The target was the YlxP-like protein from Bacillota.

Target sequence: MIIGCGRITLYLADGHSLKDKRRVLQSIISRMRSKFNVAVAEIADQDLWQKITLGIAVIGGNSAHAGSQLQAIIDWLEAEPRLRVGEVETEIL

Starting nanobody (VHH) binder, numbered sequentially along the chain: DVQLVESGGGLVQAGGSLRLSCAASGFTLYKYLLYWGRQAPGKGREWVSFIFARPNATAYASSVKGRFTISRDNAKNTLYLQMNNLKPEDTALYYCAKVDVLPGGGYPESWGQGTQVTVSS

A model of the two together, with the target as the first chain:
């Protein structure tokens, strides 16, 4: 069993409040769970309106499967017009 | 025609350093999840490190974390592995591969022939 983990920093492209952030965040998390077999949560910066720090985890049968799933999620986030992807930290266990 | 060619291996004493290269042709490296693996004599294949497409996110096997650094040069279409503080257990054939990116998980698609690294004690 291989676990792929990611810590992903996201910035709101056009939001101006915590309400705006939470709305976008809830949408992203729901859609991510629908599209990927992923555990996802906001793990830091909950009190900041323009910054989101997501934690994600995937299970793979091997390191390549785990890595591929992580990259697919990152690519999906890159395509989201309401967000800009900042720092991405990855680990495969 | 997709090709990966590893180089930079050799004989080195324990504690030494080597930099491996993986030159790609027939495709553009930055579009793919890339990795280094290794195979010691009489043992199975072991993953070493991954580099993700953006923004240079990386992952390392626990046995090499802190000693090895994966990187790429998109202008040269070349993947690198900087190996520091080498140990005899790092002796292996080192190879690079690209992995297709799929939501459910992809497989390594192409492999190089490998470059031998031998670490003497």
């Amino acid at each position: 069993m291989i676990i792929g983990c990611g810590r992903i920093t996201l910035y709101l492209a056009d939001g101006h409040s915590l309400k705006d952030k939470r709305r976008v965040l809830q949408s992203i998390i729901s859609r991510m769970r629908s599209k990927f077999n992923v555990a996802v949560a906001e793990i830091a910066d909950q009190d900041l309106w323009q910054k989101i720090t997501l934690g994600i985890a995937v299970i793979g049968g091997n390191s390549a499967h785990a890595g591929s799933q992580l990259q697919a999620i990152i690519d999906w986030l890159e395509a989201e017009p309401r967000l800009r992807v900042g720092e991405v930290e990855t680990e495969i266990l | 025609d997709v090709q990966l060619v590893e180089s930079g291996g050799g004989l080195v004493q324990a504690g030494g350093s080597l930099r491996l290269s993986c030159a790609a042709s027939g495709f553009t490296l930055y579009k793919y999840l890339l990795y280094w693996g290794r195979q010691a004599p009489g043992k199975g294949r072991e993953w070493v490190s991954f580099i993700f497409a953006r923004p240079n996110a990386t992952a390392y096997a626990s046995s090499v974390k802190g000693r090895f650094t994966i990187s790429r040069d998109n202008a040269k279409n070349t993947l690198y592995l900087q190996m520091n503080n080498l140990k005899p257990e790092d002796t292996a054939l080192y190879y690079c591969a690209k992995v297709d990116v799929l939501p459910g998980g992809g497989y390594p698609e192409s492999w190089g022939q490998g470059t031998q690294v031998t670490v003497s004690s």

All structures and effects on binding described here came from computational prediction, and none from a laboratory measurement.

The first step made the substitution F50R in CDR2 of the starting binder, where F50 lay against target S63, A64 and I92. The F50R form was predicted to grip the target far less tightly. No reliable binding geometry emerged for it. The likely cause was the exchange of an aromatic ring for a charged group at an uncharged, partly hydrophobic patch. The starting design remained the parent, meaning the best design so far and the basis of the next step.

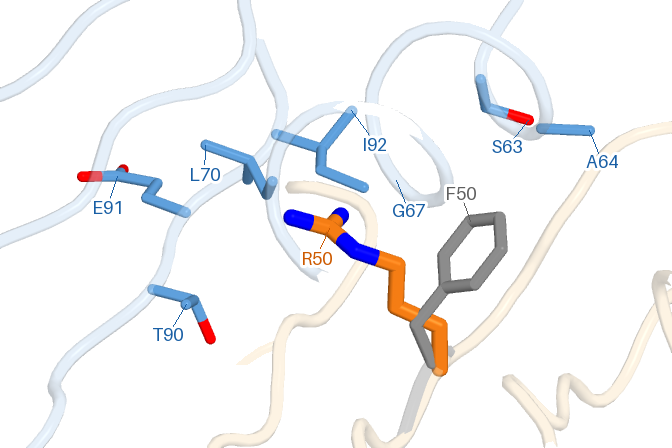
F50R overlaid on the parent's pose near target S63, A64 and I92, with the old side chain gray, the new one orange and target residues blue. The close-ups each come from a single predicted structure, whose polar contacts are dashed; a bond that most other predictions lack is treated as absent in the text.

Step 2 introduced L33H in CDR1, where the leucine rested on G67 of a target helix. In the model, L33H strongly disfavored binding, and the variant could not be placed with confidence. Glycine leaves the helix backbone exposed, and a nonpolar leucine probably covered that shallow surface better than a polar imidazole ring could. L33 was retained.

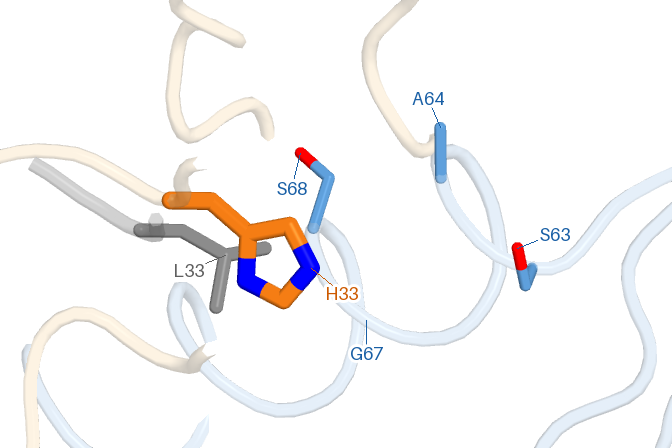
L33H beside target S63, A64, G67 and S68.

Step 3 combined L29V+P55V+V101T. In the parent, L29 in CDR1 had no persistent target contact, P55 in CDR2 touched target V88, and V101 in CDR3 lay against target Q71 and A72. Together the substitutions enhanced predicted affinity, and the variant became the parent. V29 still made no lasting contact, V55 reached target I74 as well as V88, and T101 hydrogen-bonded to target S68. Elsewhere, binder R54 gained a salt bridge to target D75 and binder E109 met target A64, while binder D100 and L102 lost their backbone hydrogen bonds to S68 and binder P103 left target F36. Wider hydrophobic contact at position 55 may have helped, but this step did not separate the three effects.

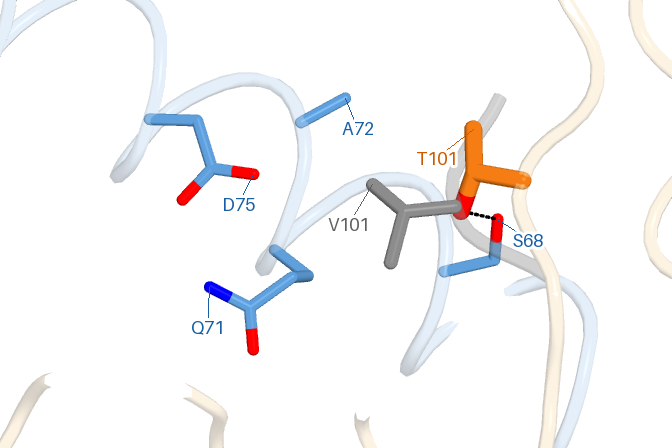
V101T beside target S68, Q71, A72 and D75.

Step 4 made F50E in the new parent, replacing the ring that covered target S63, A64 and I92. The binder with F50E was expected to bind far less avidly than the parent and was set aside. E50 only grazed those residues and target G67. Binder Y35 gained contact with target A64, but binder E109 lost it, and binder A59 parted from target E91. Since both charges fared badly at position 50, the patch appeared to need a large nonpolar side chain.

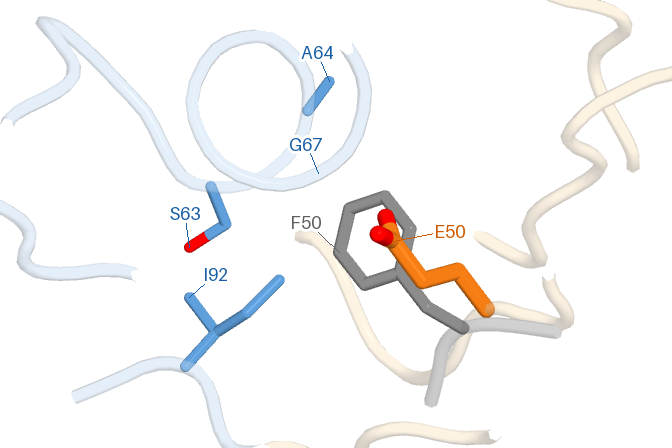
F50E with target S63, A64, G67 and I92.

Step 5 tested V99G in CDR3, where the valine made only glancing contact with target A64 and S68. V99G was likely a major setback for predicted binding, and it left no dependable model of the complex. Such light contacts did not explain the size of the loss. The valine may have supported the shape of CDR3, which a flexible glycine would loosen.

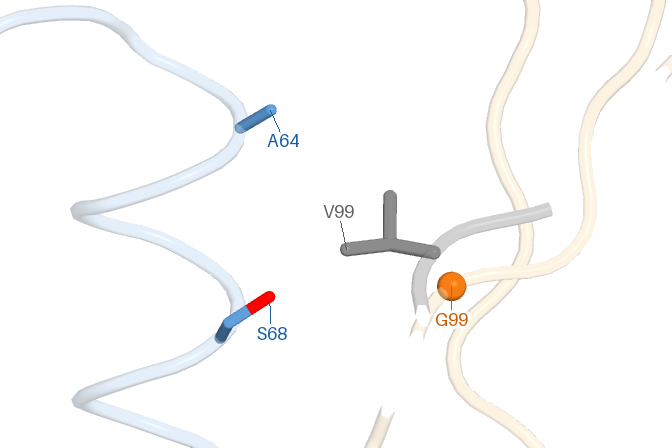
V99G near target A64 and S68.

Step 6 combined L33N+A53Q+V55H. Binder L33 had covered target G67, A53 in CDR2 had formed a backbone hydrogen bond to target Q71, and V55 had touched target I74 and V88. This form was computed to grip the target much less tightly, and its position on the target was uncertain. Making two hydrophobic contact residues polar was a plausible cause, although no single substitution could be blamed.

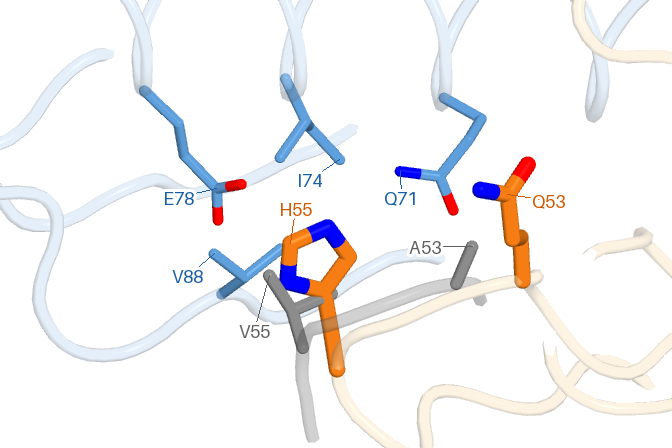
V55H and A53Q with target Q71, I74, E78 and V88.

Step 7 made A53H alone, at the alanine joined to target Q71 by a backbone hydrogen bond. A53H disfavored binding in the prediction and was not kept. H53 preserved the hydrogen bond and also leaned against Q71, so the contacts did not account for the decline. The larger polar ring may have carried a cost in crowding or desolvation.

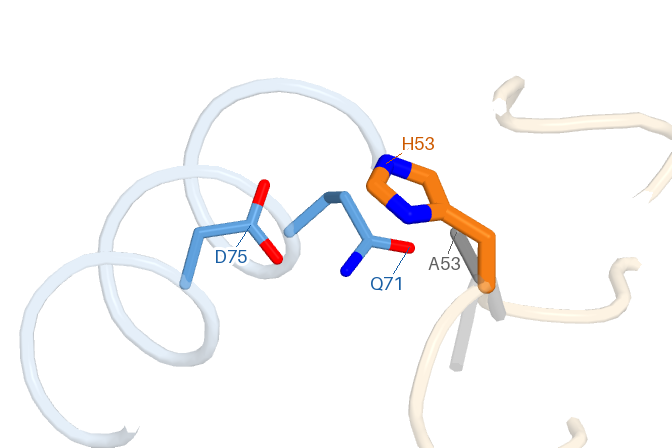
A53H beside target Q71 and D75.

Step 8 introduced A57F in CDR2, where the alanine sat against V88 and T90 on a target strand. The substitution sharply reduced predicted affinity, and no trustworthy bound arrangement was obtained. Although phenylalanine is also hydrophobic, a space suited to a methyl group probably could not hold its ring without pushing CDR2 away from the strand.

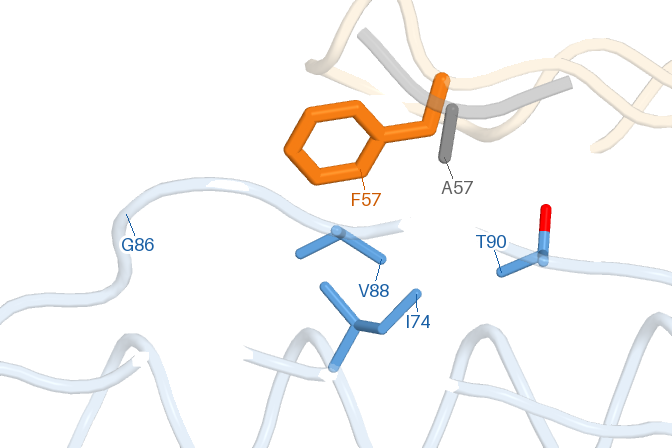
A57F with target I74, G86, V88 and T90.

Step 9 tested A57W at the same alanine facing target V88 and T90. The binder with A57W was expected to bind far less avidly than the parent. It too lacked a well-defined placement, consistent with a size limit at this position. Extra bulk might also have disturbed the neighboring backbone hydrogen bond between binder T58 and target T90.

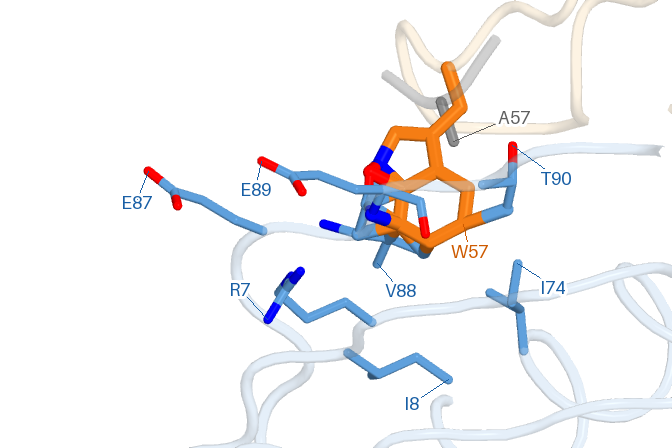
A57W among target residues including I74, V88, E89 and T90.

Step 10 combined F52T+A57W+V99W. F52 in CDR2 had spanned target G67, L70, Q71 and T90, binder A57 had touched target V88 and T90, and binder V99 had brushed target A64 and S68. By prediction, the combination was likely a severe setback, and its contacts could not be assigned. A57W had been enough for a large loss on its own, so the result said little about the other two substitutions.

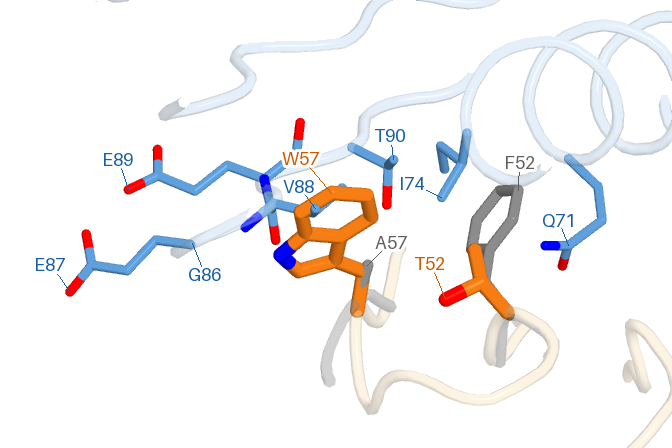
F52T and A57W overlaid on the parent's pose near target Q71, I74, V88 and T90.

Step 11 made L33N+F52S+T101L, one substitution in each CDR. Binder L33 and F52 had shared target G67, with F52 extending to L70, Q71 and T90, while binder T101 had hydrogen-bonded to target S68. This form was predicted to hold the target far less tightly and gave no credible complex. Polar replacements at positions 33 and 52 probably stripped hydrophobic cover from the target helix, though the effect of T101L could not be separated.

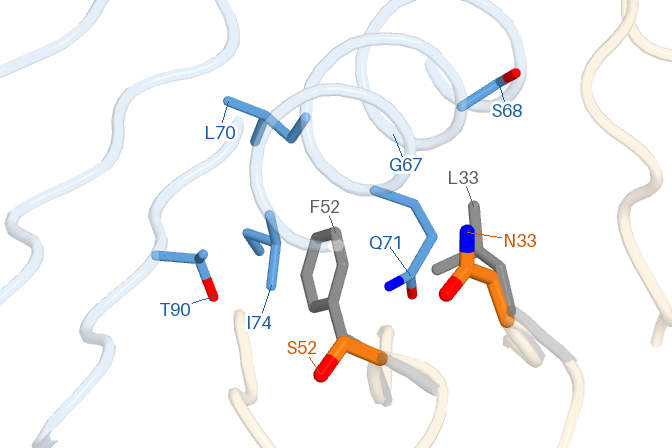
F52S and L33N overlaid on the parent's pose near target G67, L70, Q71 and T90.

Step 12 introduced Y107F in CDR3, removing the hydroxyl from a tyrosine that lay against target H65. Y107F strongly disfavored modelled binding and was discarded. F107 still touched H65 and also reached target S68, so the packing offered no explanation. The tyrosine had hydrogen-bonded to H65 in the starting design, which hinted that its hydroxyl suited this polar surface, although that bond was not seen in the parent.

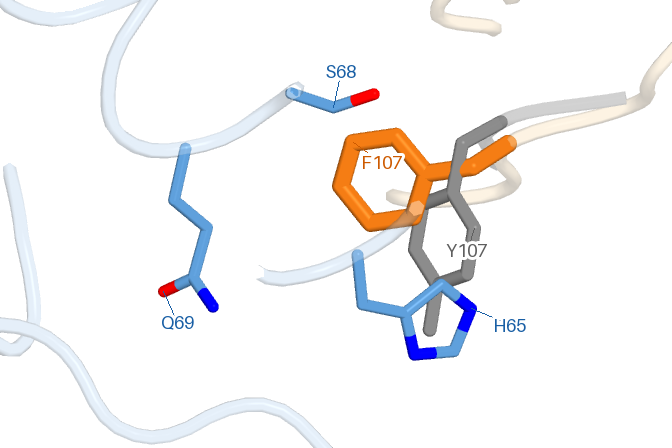
Y107F beside target H65, S68 and Q69.

Step 13 combined F50Y+F52M+R54G in CDR2. F50 had contacted target S63, A64 and I92, F52 had contacted target G67, L70, Q71 and T90, and R54 had paired with target D75. The substitutions reduced predicted affinity, and the parent stood. Y50 lay against target G67, T90 and I92 and hydrogen-bonded to T90, M52 met target L70, Q71, I74 and T90, and G54 made no lasting contact. Binder G106 gained a backbone hydrogen bond to target S68 and binder P108 met target A64, but binder A57 lost target T90 and binder A59 lost target E91 and I92. Bulky, largely nonpolar replacements seemed to preserve the interface, while the missing salt bridge and strand contacts may have outweighed the gains.

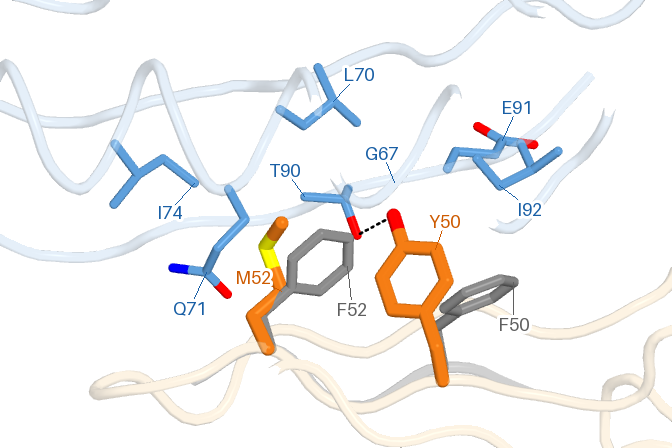
F52M and F50Y with target G67, L70, Q71, I74, T90 and I92.

Step 14 made F52T+V99K+Y107N. Binder F52 had bridged the target helix and T90, binder V99 had lightly touched target A64 and S68, and binder Y107 had rested on target H65. This binder was expected to bind much less avidly than the parent, and its bound orientation was unresolved. The loss of two aromatic rings, the added charge in CDR3, or both could have been responsible.

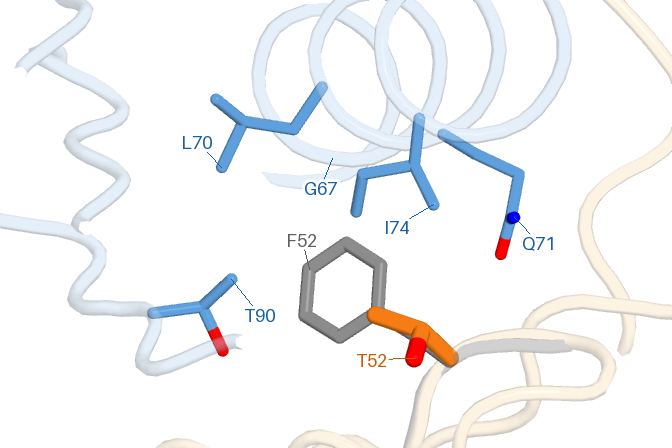
F52T overlaid on the parent's pose near target G67, L70, Q71, I74 and T90.

Step 15 combined R54G+A57L+D100P. Binder R54 had formed the salt bridge to target D75, binder A57 had sat against target V88 and T90, and D100 in CDR3 had grazed target S68. The set was likely a large setback for computed binding, with no reliable complex to inspect. Leucine may have exceeded the room at position 57, but the lost charge pair and a proline constraint on CDR3 were also possible causes.

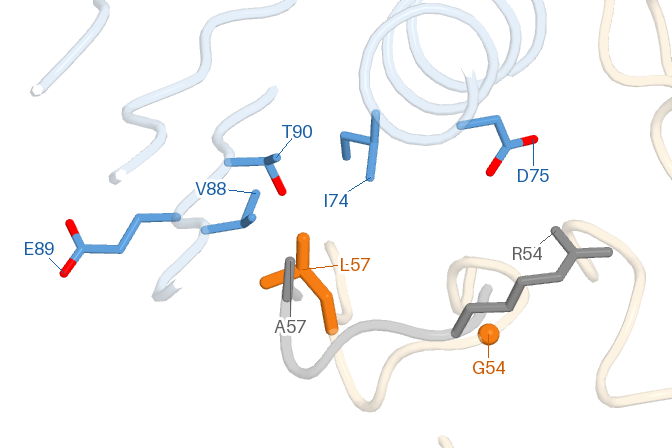
A57L and R54G with target I74, D75, V88 and T90.

Step 16 tested N56Y in CDR2, where the asparagine made only marginal contact with target V88. The N56Y form was predicted to grip the target more tightly and became the parent, adding to the substitutions from step 3. Y56 likewise only skimmed V88, so direct contacts did not explain the gain. An effect on the conformation of CDR2 was one possibility.

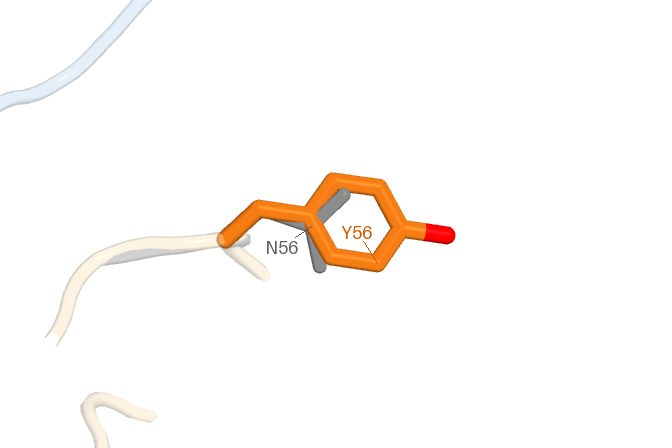
N56Y in the binder, with no target residue near enough to be drawn.

Step 17 introduced A57Y next to the new tyrosine, again replacing the methyl group that faced target V88 and T90. In the model, A57Y heavily disfavored binding, and the variant had no convincing placement. Three aromatic residues had now each caused a large loss here, which pointed to bulk as the shared problem. A57 was retained.

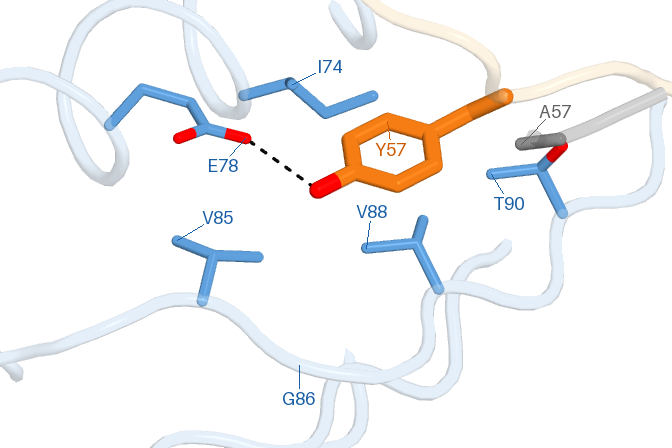
A57Y among target residues including I74, E78, V88 and T90.

Step 18 made T101V, restoring the starting residue where binder T101 had hydrogen-bonded to target S68 and touched A72. The substitution enhanced predicted affinity and was kept. V101 fitted against target S68, Q71 and A72, while binder E109 lost contact with target A64. Valine and threonine are similar in shape, so nonpolar packing on this helix was apparently worth more than the hydrogen bond. This also suggested that the gain in step 3 had come from L29V, P55V or both.

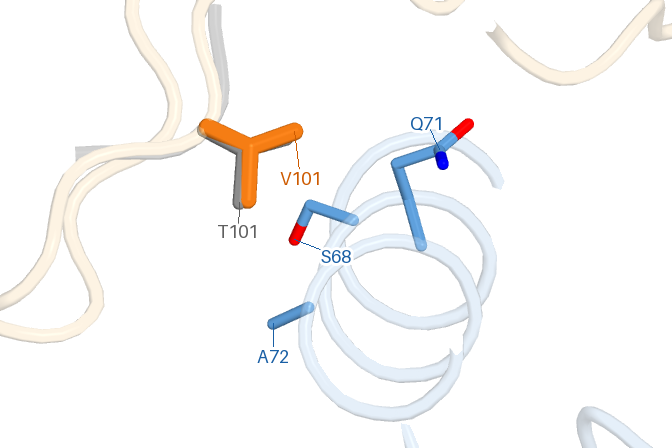
T101V beside target S68, Q71 and A72.

The best design overall was the product of step 18, which differed from the start by L29V+P55V+N56Y. It was predicted to bind far better than the starting design, and its interface was modelled with confidence.

Final sequence: DVQLVESGGGLVQAGGSLRLSCAASGFTVYKYLLYWGRQAPGKGREWVSFIFARVYATAYASSVKGRFTISRDNAKNTLYLQMNNLKPEDTALYYCAKVDVLPGGGYPESWGQGTQVTVSS

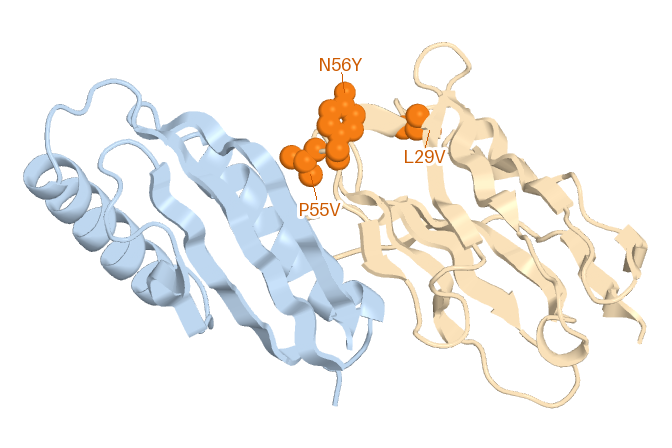
The whole final complex, with the target pale blue, the binder pale orange and the side chains changed by L29V+P55V+N56Y shown as orange spheres.

Overall, the predictions favored a binder that laid nonpolar side chains across the target helix from S63 to D75 and the adjacent strand from V88 to I92. Binder F50 and F52 bridged the two, flanked by L33 on the helix and framework W47 on target S63 and I92. Valine suited binder position 101, against target S68, Q71 and A72. Near target V88, the best design carried V55 and Y56, with a small alanine at position 57.

Polar contacts surrounded this core in the favored model. Binder A53 and T58 made backbone hydrogen bonds to target Q71 and T90, and binder R54 and K65 formed salt bridges with target D75 and E91, respectively. Tyrosine was preferred to phenylalanine at binder position 107, where it hydrogen-bonded to target N62 in the final complex. Within the binder, the predictions argued against charge at position 50, histidine at 33 or 53, bulky side chains at 57 and glycine at 99. Small polar residues at 52 and removal of R54 were also disfavored, though only in combination with other substitutions.